# Nanobody design against an Armatimonadota RNase P protein

The target is the protein component of ribonuclease P from an Armatimonadota bacterium. RNase P is the enzyme that trims the 5′ leader from precursor tRNAs. The site is a largely helical surface with adjoining loops, and the binder is a 122-residue nanobody.

Target sequence: MLPRKERLTDSEEFGQVFRRGRGVGGPLMLLKALKVRDDRVRVGVSVSRKLGKAVARNRAKRLLREAARRYVGAIRPGYDVVLVAKEGLASASFQEIVGSLGSLLFQARLLCSRRSPAESSSG

Starting nanobody: QVQLVESGGGLVQAGGSLRLSCAASGSISSLLAVGWYRQAPGKQRELVAVIFVGGITGYADSVEGRSTISSDNAKNTVYLQLSSLKPEDTAVYYCNALETYGDPDYGNYNYWGQGTQVTVSS

Folding the sequences together gives this model.
Amino acid sequence: MLPRKERLTDSEEFGQVFRRGRGVGGPLMLLKALKVRDDRVRVGVSVSRKLGKAVARNRAKRLLREAARRYVGAIRPGYDVVLVAKEGLASASFQEIVGSLGSLLFQARLLCSRRSPAESSSG
Amino acid sequence: QVQLVESGGGLVQAGGSLRLSCAASGSISSLLAVGWYRQAPGKQRELVAVIFVGGITGYADSVEGRSTISSDNAKNTVYLQLSSLKPEDTAVYYCNALETYGDPDYGNYNYWGQGTQVTVSS
């Protein structure tokens, strides 16, 4: 589960990202991202009604939040990100979900690197 | 800490092919992504290809259709097959690994190899 400070939970702020954010998509999910004024990163998760019934949607939401947790430290600061699970995610493995999220973050130019301590010291 | 060693570079004629290898000191199945970057003299380092956990791949426009990235988890190695090479592909090619720690204060680390030279003659 995402740390509380990286959760996008306010419904108006969530709606702003969905309406105004720039989007990329694939078969498992849609990603929307909106630049914000401070250096925070927050991720909100929703699930398409087409994915299935409440139990399936709640499981999909949990898996997508956990996938997002894996990437939150690598997301470029200053963005609110919304992820929408699509129908195809219902049958996807966790690794497929994590990989798909990584690919969408890459396409959106949101992956930001930190130099390793060893690399930064070598000159 | 992950150590990365590139190999497979060299001199090749235009139209030729090379297979670059990136051997990791640890299990590549624990990494979020492994990618290849390249840097030509006087230019910024640019992404060439990336493979994510679960096998999903991404390619730069300049090499799409001419490159394939793949992994062999048993050998802890990621490969970049380059074909239809052009003089513009001449660069030092670097392997990069993205790893996450569970502590958000540390963030994610990128580890870089030392690079392997690819030279494409016309």
């Amino acid at each position: 589960m995402l740390p509380r400070k990286e959760r996008l939970t306010d419904s108006e702020e969530f709606g702003q990202v969905f309406r105004r954010g720039r989007g990329v998509g694939g078969p498992l999910m849609l990603l929307k991202a909106l630049k914000v004024r401070d250096d925070r990163v927050r991720v909100g998760v929703s699930v398409s009604r087409k994915l299935g019934k409440a139990v399936a949607r709640n499981r999909a939401k949990r898996l997508l939040r956990e996938a997002a947790r894996r990437y939150v430290g690598a997301i470029r600061p200053g963005y609110d990100v919304v992820l929408v699970a699509k129908e195809g995610l219902a049958s996807a493995s966790f690794q497929e979900i994590v990989g798909s999220l990584g690919s969408l973050l890459f396409q959106a130019r949101l992956l930001c690197s930190r130099r390793s301590p060893a690399e930064s010291s070598s000159g | 800490q992950v150590q990365l060693v590139e190999s497979g570079g060299g001199l090749v004629q235009a139209g030729g092919s090379l297979r670059l290898s990136c051997a990791a000191s640890g299990s590549i199945s624990s990494l979020l992504a492994v990618g290849w970057y390249r840097q030509a003299p006087g230019k910024q380092r640019e992404l060439v290809a990336v493979i994510f956990v679960g096998g999903i791949t991404g390619y730069a426009d300049s090499v799409e259709g001419r490159s394939t990235i793949s992994s062999d988890n048993a050998k802890n190695t990621v490969y970049l097959q380059l074909s239809s090479l052009k003089p513009e592909d001449t660069a030092v090619y670097y392997c990069n690994a993205l790893e996450t720690y569970g502590d958000p204060d540390y963030g994610n680390y990128n580890y870089w190899g030392q690079g392997t030279q690819v030279t494409v003659s016309s």

Numbering is sequential along each chain rather than following an antibody scheme. All structures and binding effects here are computed and would need testing at the bench. Each variant is built from, and compared with, the running best.

## The CDR loops against the helices

Computed for N108I: weaker binding to the target. In CDR3, N108 rests against target G73, and with isoleucine there is no reliable bound pose. Losing an amide that can hydrogen-bond to exposed backbone is a plausible cause.

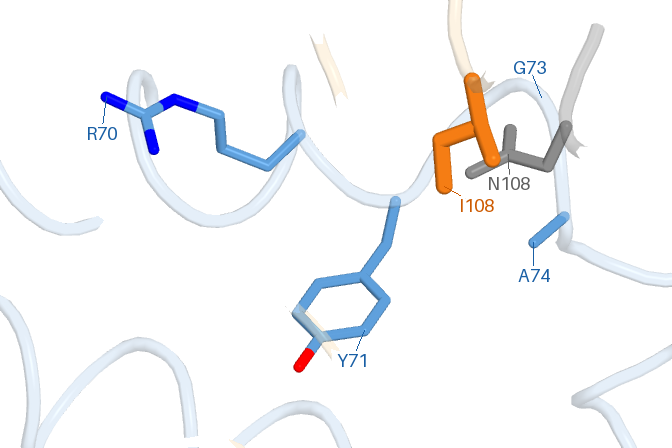
N108I near target R70, Y71, G73 and A74, with the old side chain gray, the new one orange and target residues blue. In every panel, a dashed line is a polar contact in that particular model; the description keeps to bonds found in a majority of the models.

For G54R, the prediction is that binding worsens. This CDR2 glycine only grazes target Q95, and the arginine variant cannot be placed with confidence. A long cation may be unwelcome on an already basic target.

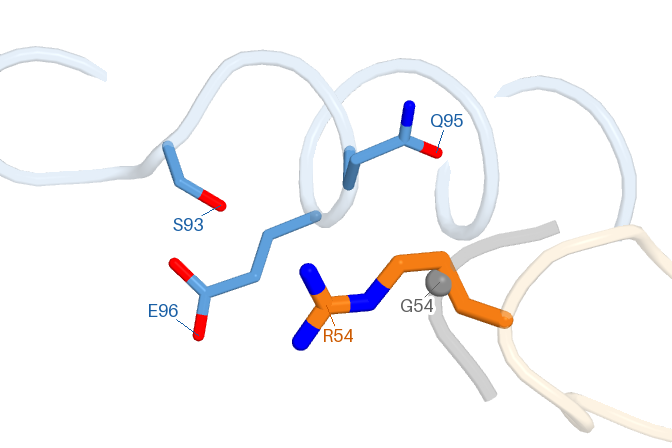
G54R near target S93, Q95 and E96.

Against the running best, G54Q is predicted to leave the nanobody a poorer binder. Again the light touch on target Q95 gives way to an uncertain pose. Glutamine is neutral, so charge alone cannot explain both results; the loop may need glycine's small size or backbone freedom.

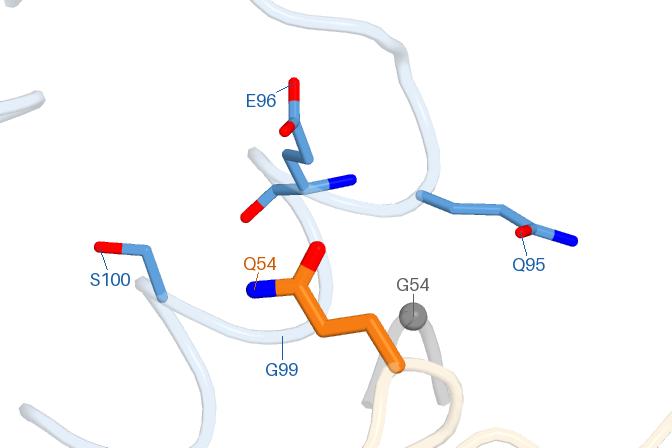
G54Q near target Q95, E96, G99 and S100.

Following L32F, the binder is expected to hold the target less tightly. In CDR1, L32 lies against target R70 and Y71. Phenylalanine yields no dependable pose, perhaps because its ring is too bulky for that space.

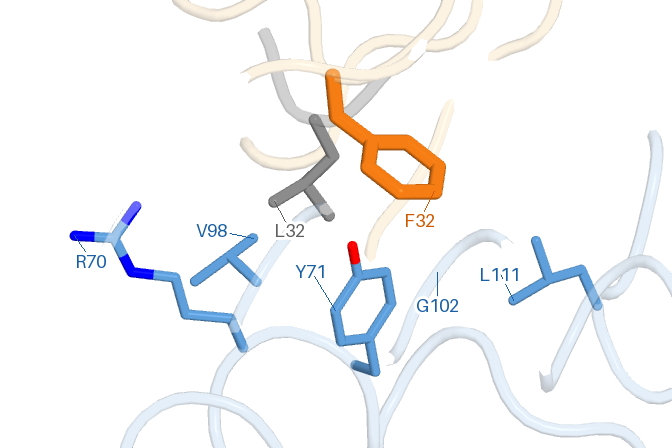
L32F near target R70, Y71, V98, G102 and L111.

Checked in silico, V53L with G54H looks like a downgrade. In CDR2, V53 sits on target Q95 and V98, with G54 just brushing Q95, and the variant has no trustworthy pose. The result fits the other position 54 swaps, but the share due to V53L is unknown.

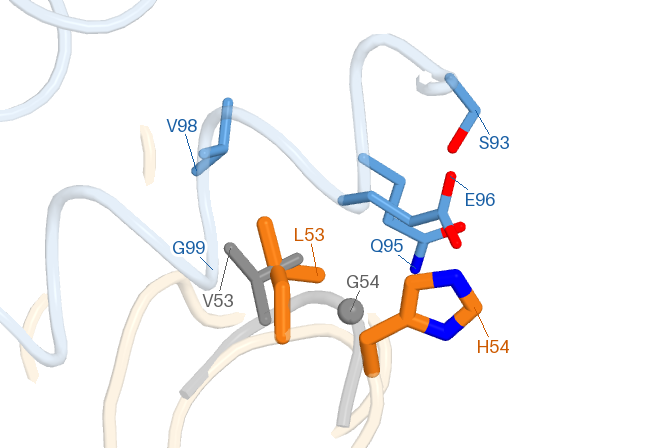
V53L and G54H near target S93, Q95, E96, V98 and G99.

## CDR2 along the target's Q95–Q107 stretch

With G58D in place, the binder is predicted to outperform the running best by a wide margin. The CDR2 glycine makes no lasting contact, whereas aspartate hydrogen-bonds to target S103 and leans on F106. A short acceptor reaching the serine hydroxyl apparently outweighs the loss of binder N110's hydrogen bond to target S113. G58D is carried forward.

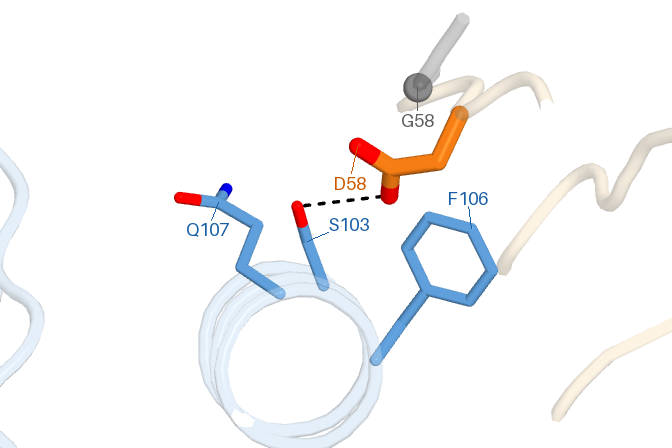
G58D near target S103, F106 and Q107.

Computed for I56N: essentially unaltered binding. The CDR2 isoleucine covers target G99 and S100. Asparagine touches G99 and S103 and hydrogen-bonds to the S100 backbone, while binder D58 also settles against S103. The polar contact seems to offset the lost hydrophobic surface, and the running best keeps I56.

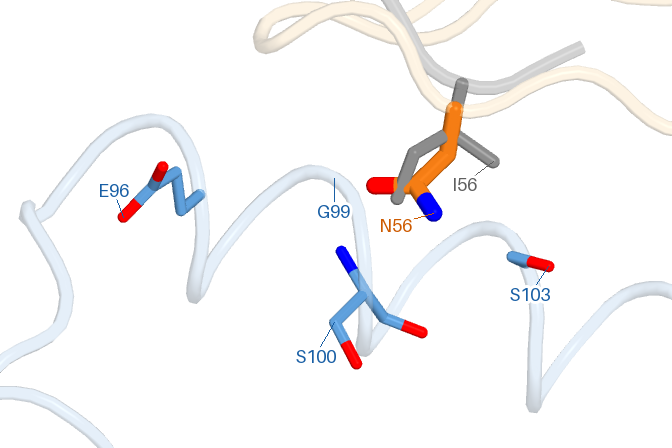
I56N near target E96, G99, S100 and S103.

For L32V with D58E, modelled binding worsens. Glutamate keeps aspartate's contacts with target S103 and F106 and adds a hydrogen bond to Q107. However, valine touches target Y71 without reaching R70, and binder T100 also loses R70. That thinner coverage may be the cost, though the swaps are not separated.

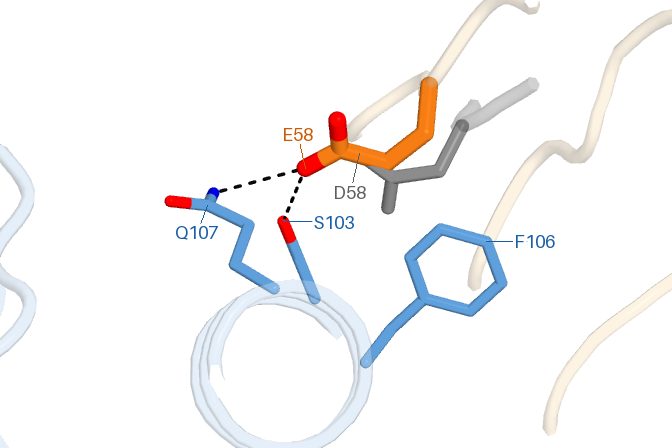
D58E near target S103, F106 and Q107.

Against the running best, V53G is predicted to give a poorer binder. Valine fits against target Q95 and V98, while glycine merely skims Q95 and G99. The branched side chain probably supplies useful hydrophobic packing.

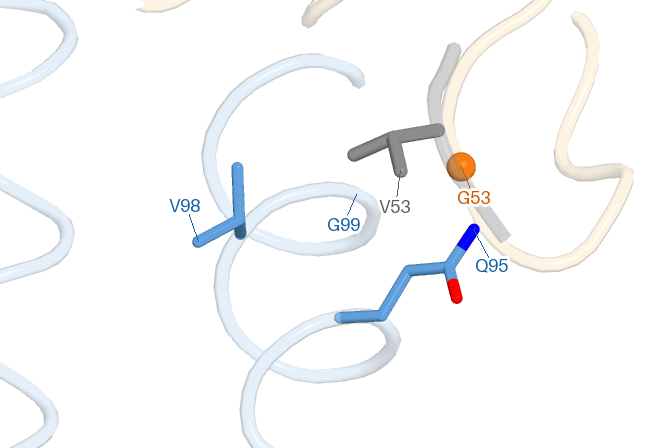
V53G near target Q95, V98 and G99.

Following F52E and Y109A, the binder is expected to bind far less tightly. In CDR2, F52 spreads across target G99, G102, S103 and L111; the glycines leave room for a ring to lie close to the helix. Y109, in CDR3, has no persistent contact in the running best. The variant has no reliable pose, and replacing the ring with a charge is the likelier cause, although neither swap is tested alone.

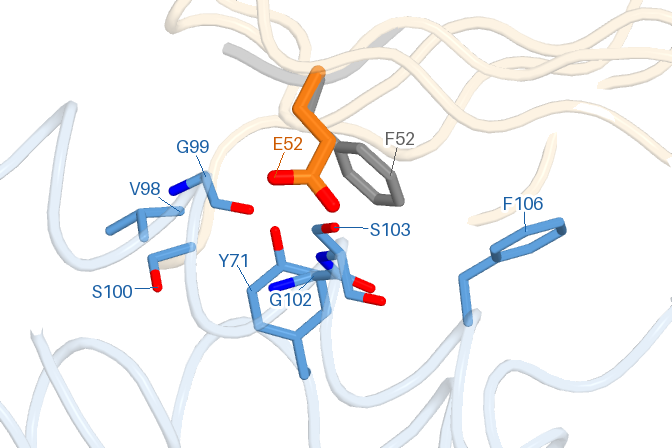
F52E, with the variant laid onto the earlier design's pose, near target Y71, V98, G99, S100, G102, S103 and F106.

## CDR3 and binder position 56

Checked in silico, L98A looks like a wash. Leucine in CDR3 touches target A74, and alanine loses that contact. The pose shifts: binder D61 forms a salt bridge with target R109, D58 rests on S103, and T100 trades packing on R70 for a hydrogen bond to its backbone. These changes may compensate, and L98 stays.

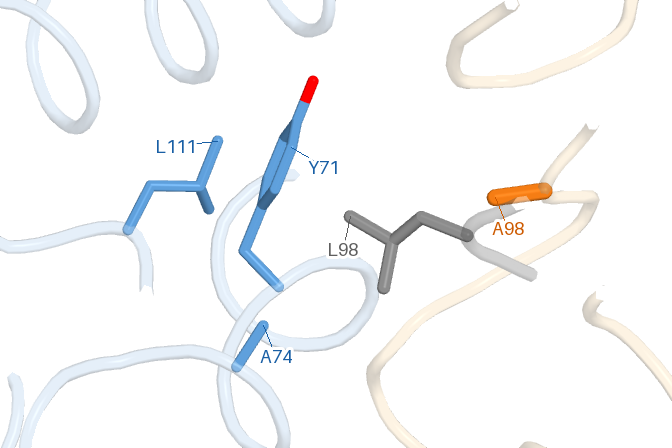
L98A near target Y71, A74 and L111.

With I56A in place, the binder underperforms the running best in the prediction. Isoleucine's packing on target G99 and S100 dwindles to glancing contact with G99 and S103. The pose moves and binder N110 regains its hydrogen bond to target S113, apparently too little in return. Alanine offers neither isoleucine's bulk nor asparagine's amide.

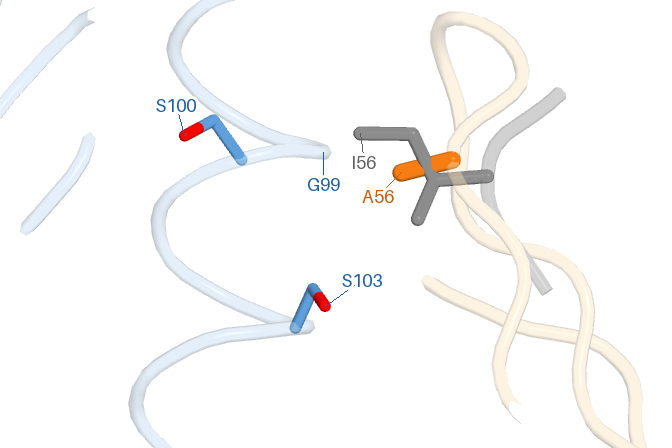
I56A near target G99, S100 and S103.

Computed for P104R: tighter binding to the target. Neither proline nor arginine at this CDR3 position makes steady contact, so the contacts do not explain the gain. Removing proline might change the loop's preferred shape. P104R joins the running best.

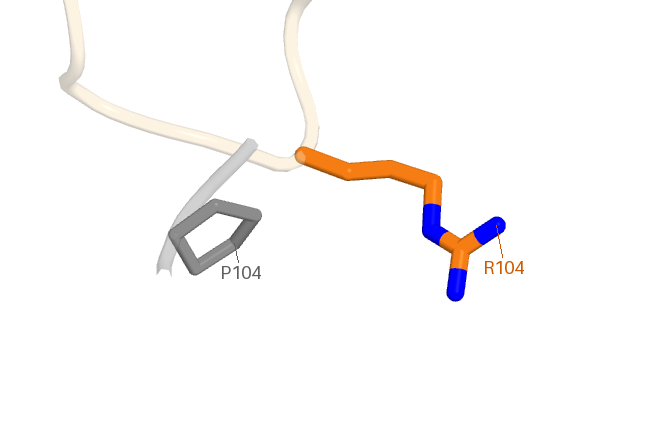
P104R, with the old binder laid onto the new pose and no target residue close enough to be drawn.

For I56N with Y101A, predicted binding improves. Asparagine again replaces isoleucine's packing on target G99 and S100 with contacts to G99 and S103 and a hydrogen bond to the S100 backbone. In CDR3, Y101 has no stable contact, but A101 rests on target R70 and forms a backbone-to-backbone hydrogen bond with it, as binder T100 loses its packing there. Binder F52 also gains contact with target F106, binder Y106 with V72, and D58 a hydrogen bond to Q107.

The earlier tie for I56N suggests that Y101A matters, perhaps by letting the loop approach more closely, but Y101A is never tested alone. Both swaps are carried forward.

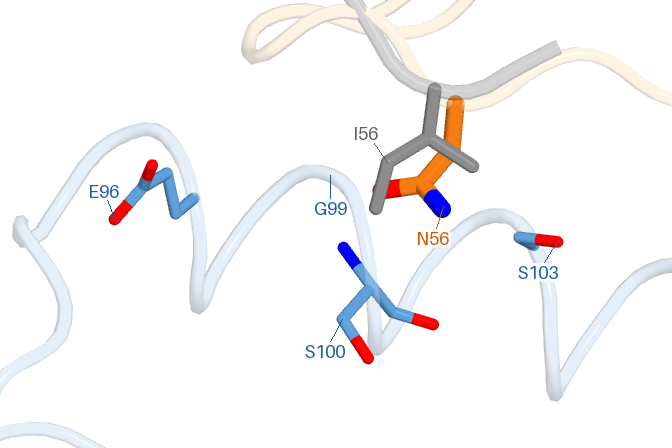
I56N near target E96, G99, S100 and S103.

## Packing around target R70, Y71 and V98

Against the running best, L32P with V53M is predicted to give a far poorer binder. Proline keeps leucine's contact with target Y71 but loses R70. Methionine retains valine's contacts with target Q95 and V98 and adds a backbone hydrogen bond to G99. Meanwhile, binder F52 loses target F106, and N56 loses S103 and its bond to S100. Proline could distort CDR1, or methionine could displace CDR2; the pair does not distinguish them.

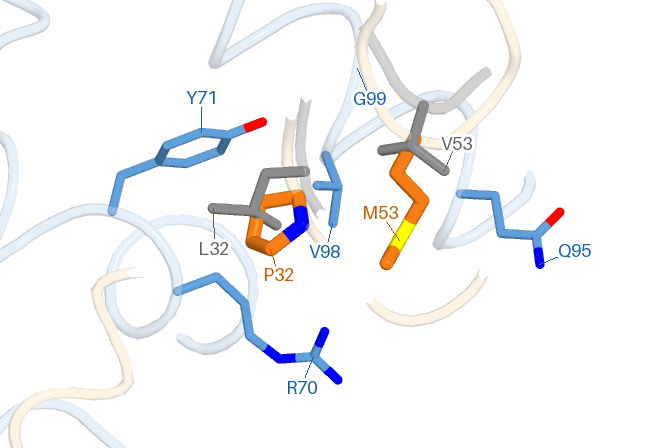
V53M and L32P near target R70, Y71, Q95, V98 and G99.

Following L98G and T100S, the binder is expected to bind much less tightly. Binder L98 now nestles against target Y71, A74 and L111, whereas glycine only brushes R114. Serine packs on target R70, where threonine just grazes R69 and R70, but binder A101 loses its hold on R70 and Y106 loses V72. CDR3 seems to lose its seating. Since L98A is tolerated in an earlier background, glycine's flexibility or T100S may matter as much as the missing bulk.

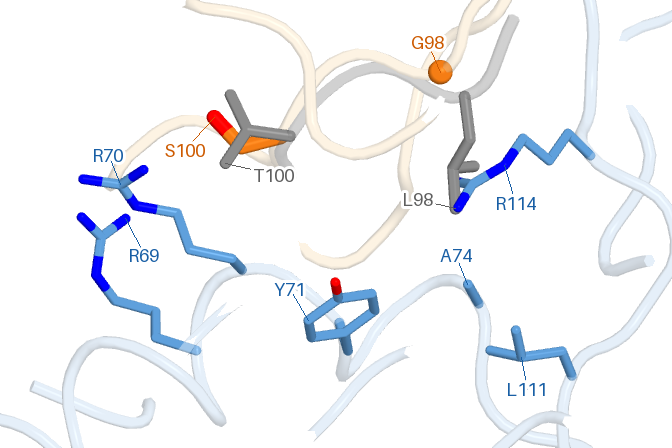
L98G and T100S near target R69, R70, Y71, A74, L111 and R114.

## The resulting interface

The best design overall carries I56N, G58D, Y101A and P104R. It is predicted to bind far better than the start, with a confidently modelled interface.

Final nanobody: QVQLVESGGGLVQAGGSLRLSCAASGSISSLLAVGWYRQAPGKQRELVAVIFVGGNTDYADSVEGRSTISSDNAKNTVYLQLSSLKPEDTAVYYCNALETAGDRDYGNYNYWGQGTQVTVSS

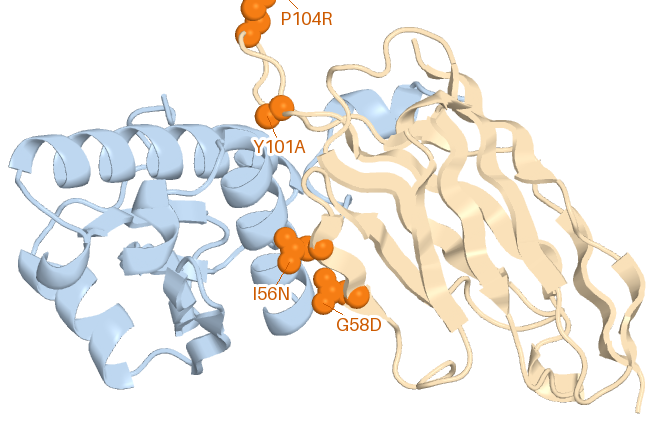
The whole final complex, with the target pale blue, the binder pale orange and side chains that differ from the start as orange spheres.

## What the target wants from a binder

Along the target's Q95–Q107 stretch, the predictions favor hydrophobic packing edged by short polar groups. Binder F52 lays a ring over target G99 and G102, V53 covers V98, and L47 and V50 meet F106. Aspartate at binder position 58, bonding to target S103 and Q107, gives the clearest single gain. Position 56 accepts isoleucine or asparagine.

Around target R69–A74, they favor leucine at binder position 32 and a closely seated CDR3. Binder L98 packs on Y71, A74 and L111, the small A101 pairs with the R70 backbone, D103 forms a salt bridge with R69, and Y106 and N108 hydrogen-bond to the target backbone. Arginine is preferred to proline at binder position 104, for unclear reasons.

In the binder, the predictions argue against replacing G54, stripping down position 53 or 56, an aromatic ring at 32, or isoleucine at 108. A charge at 52, valine or proline at 32, and glycine at 98 are also suspect, though that evidence comes only from paired swaps.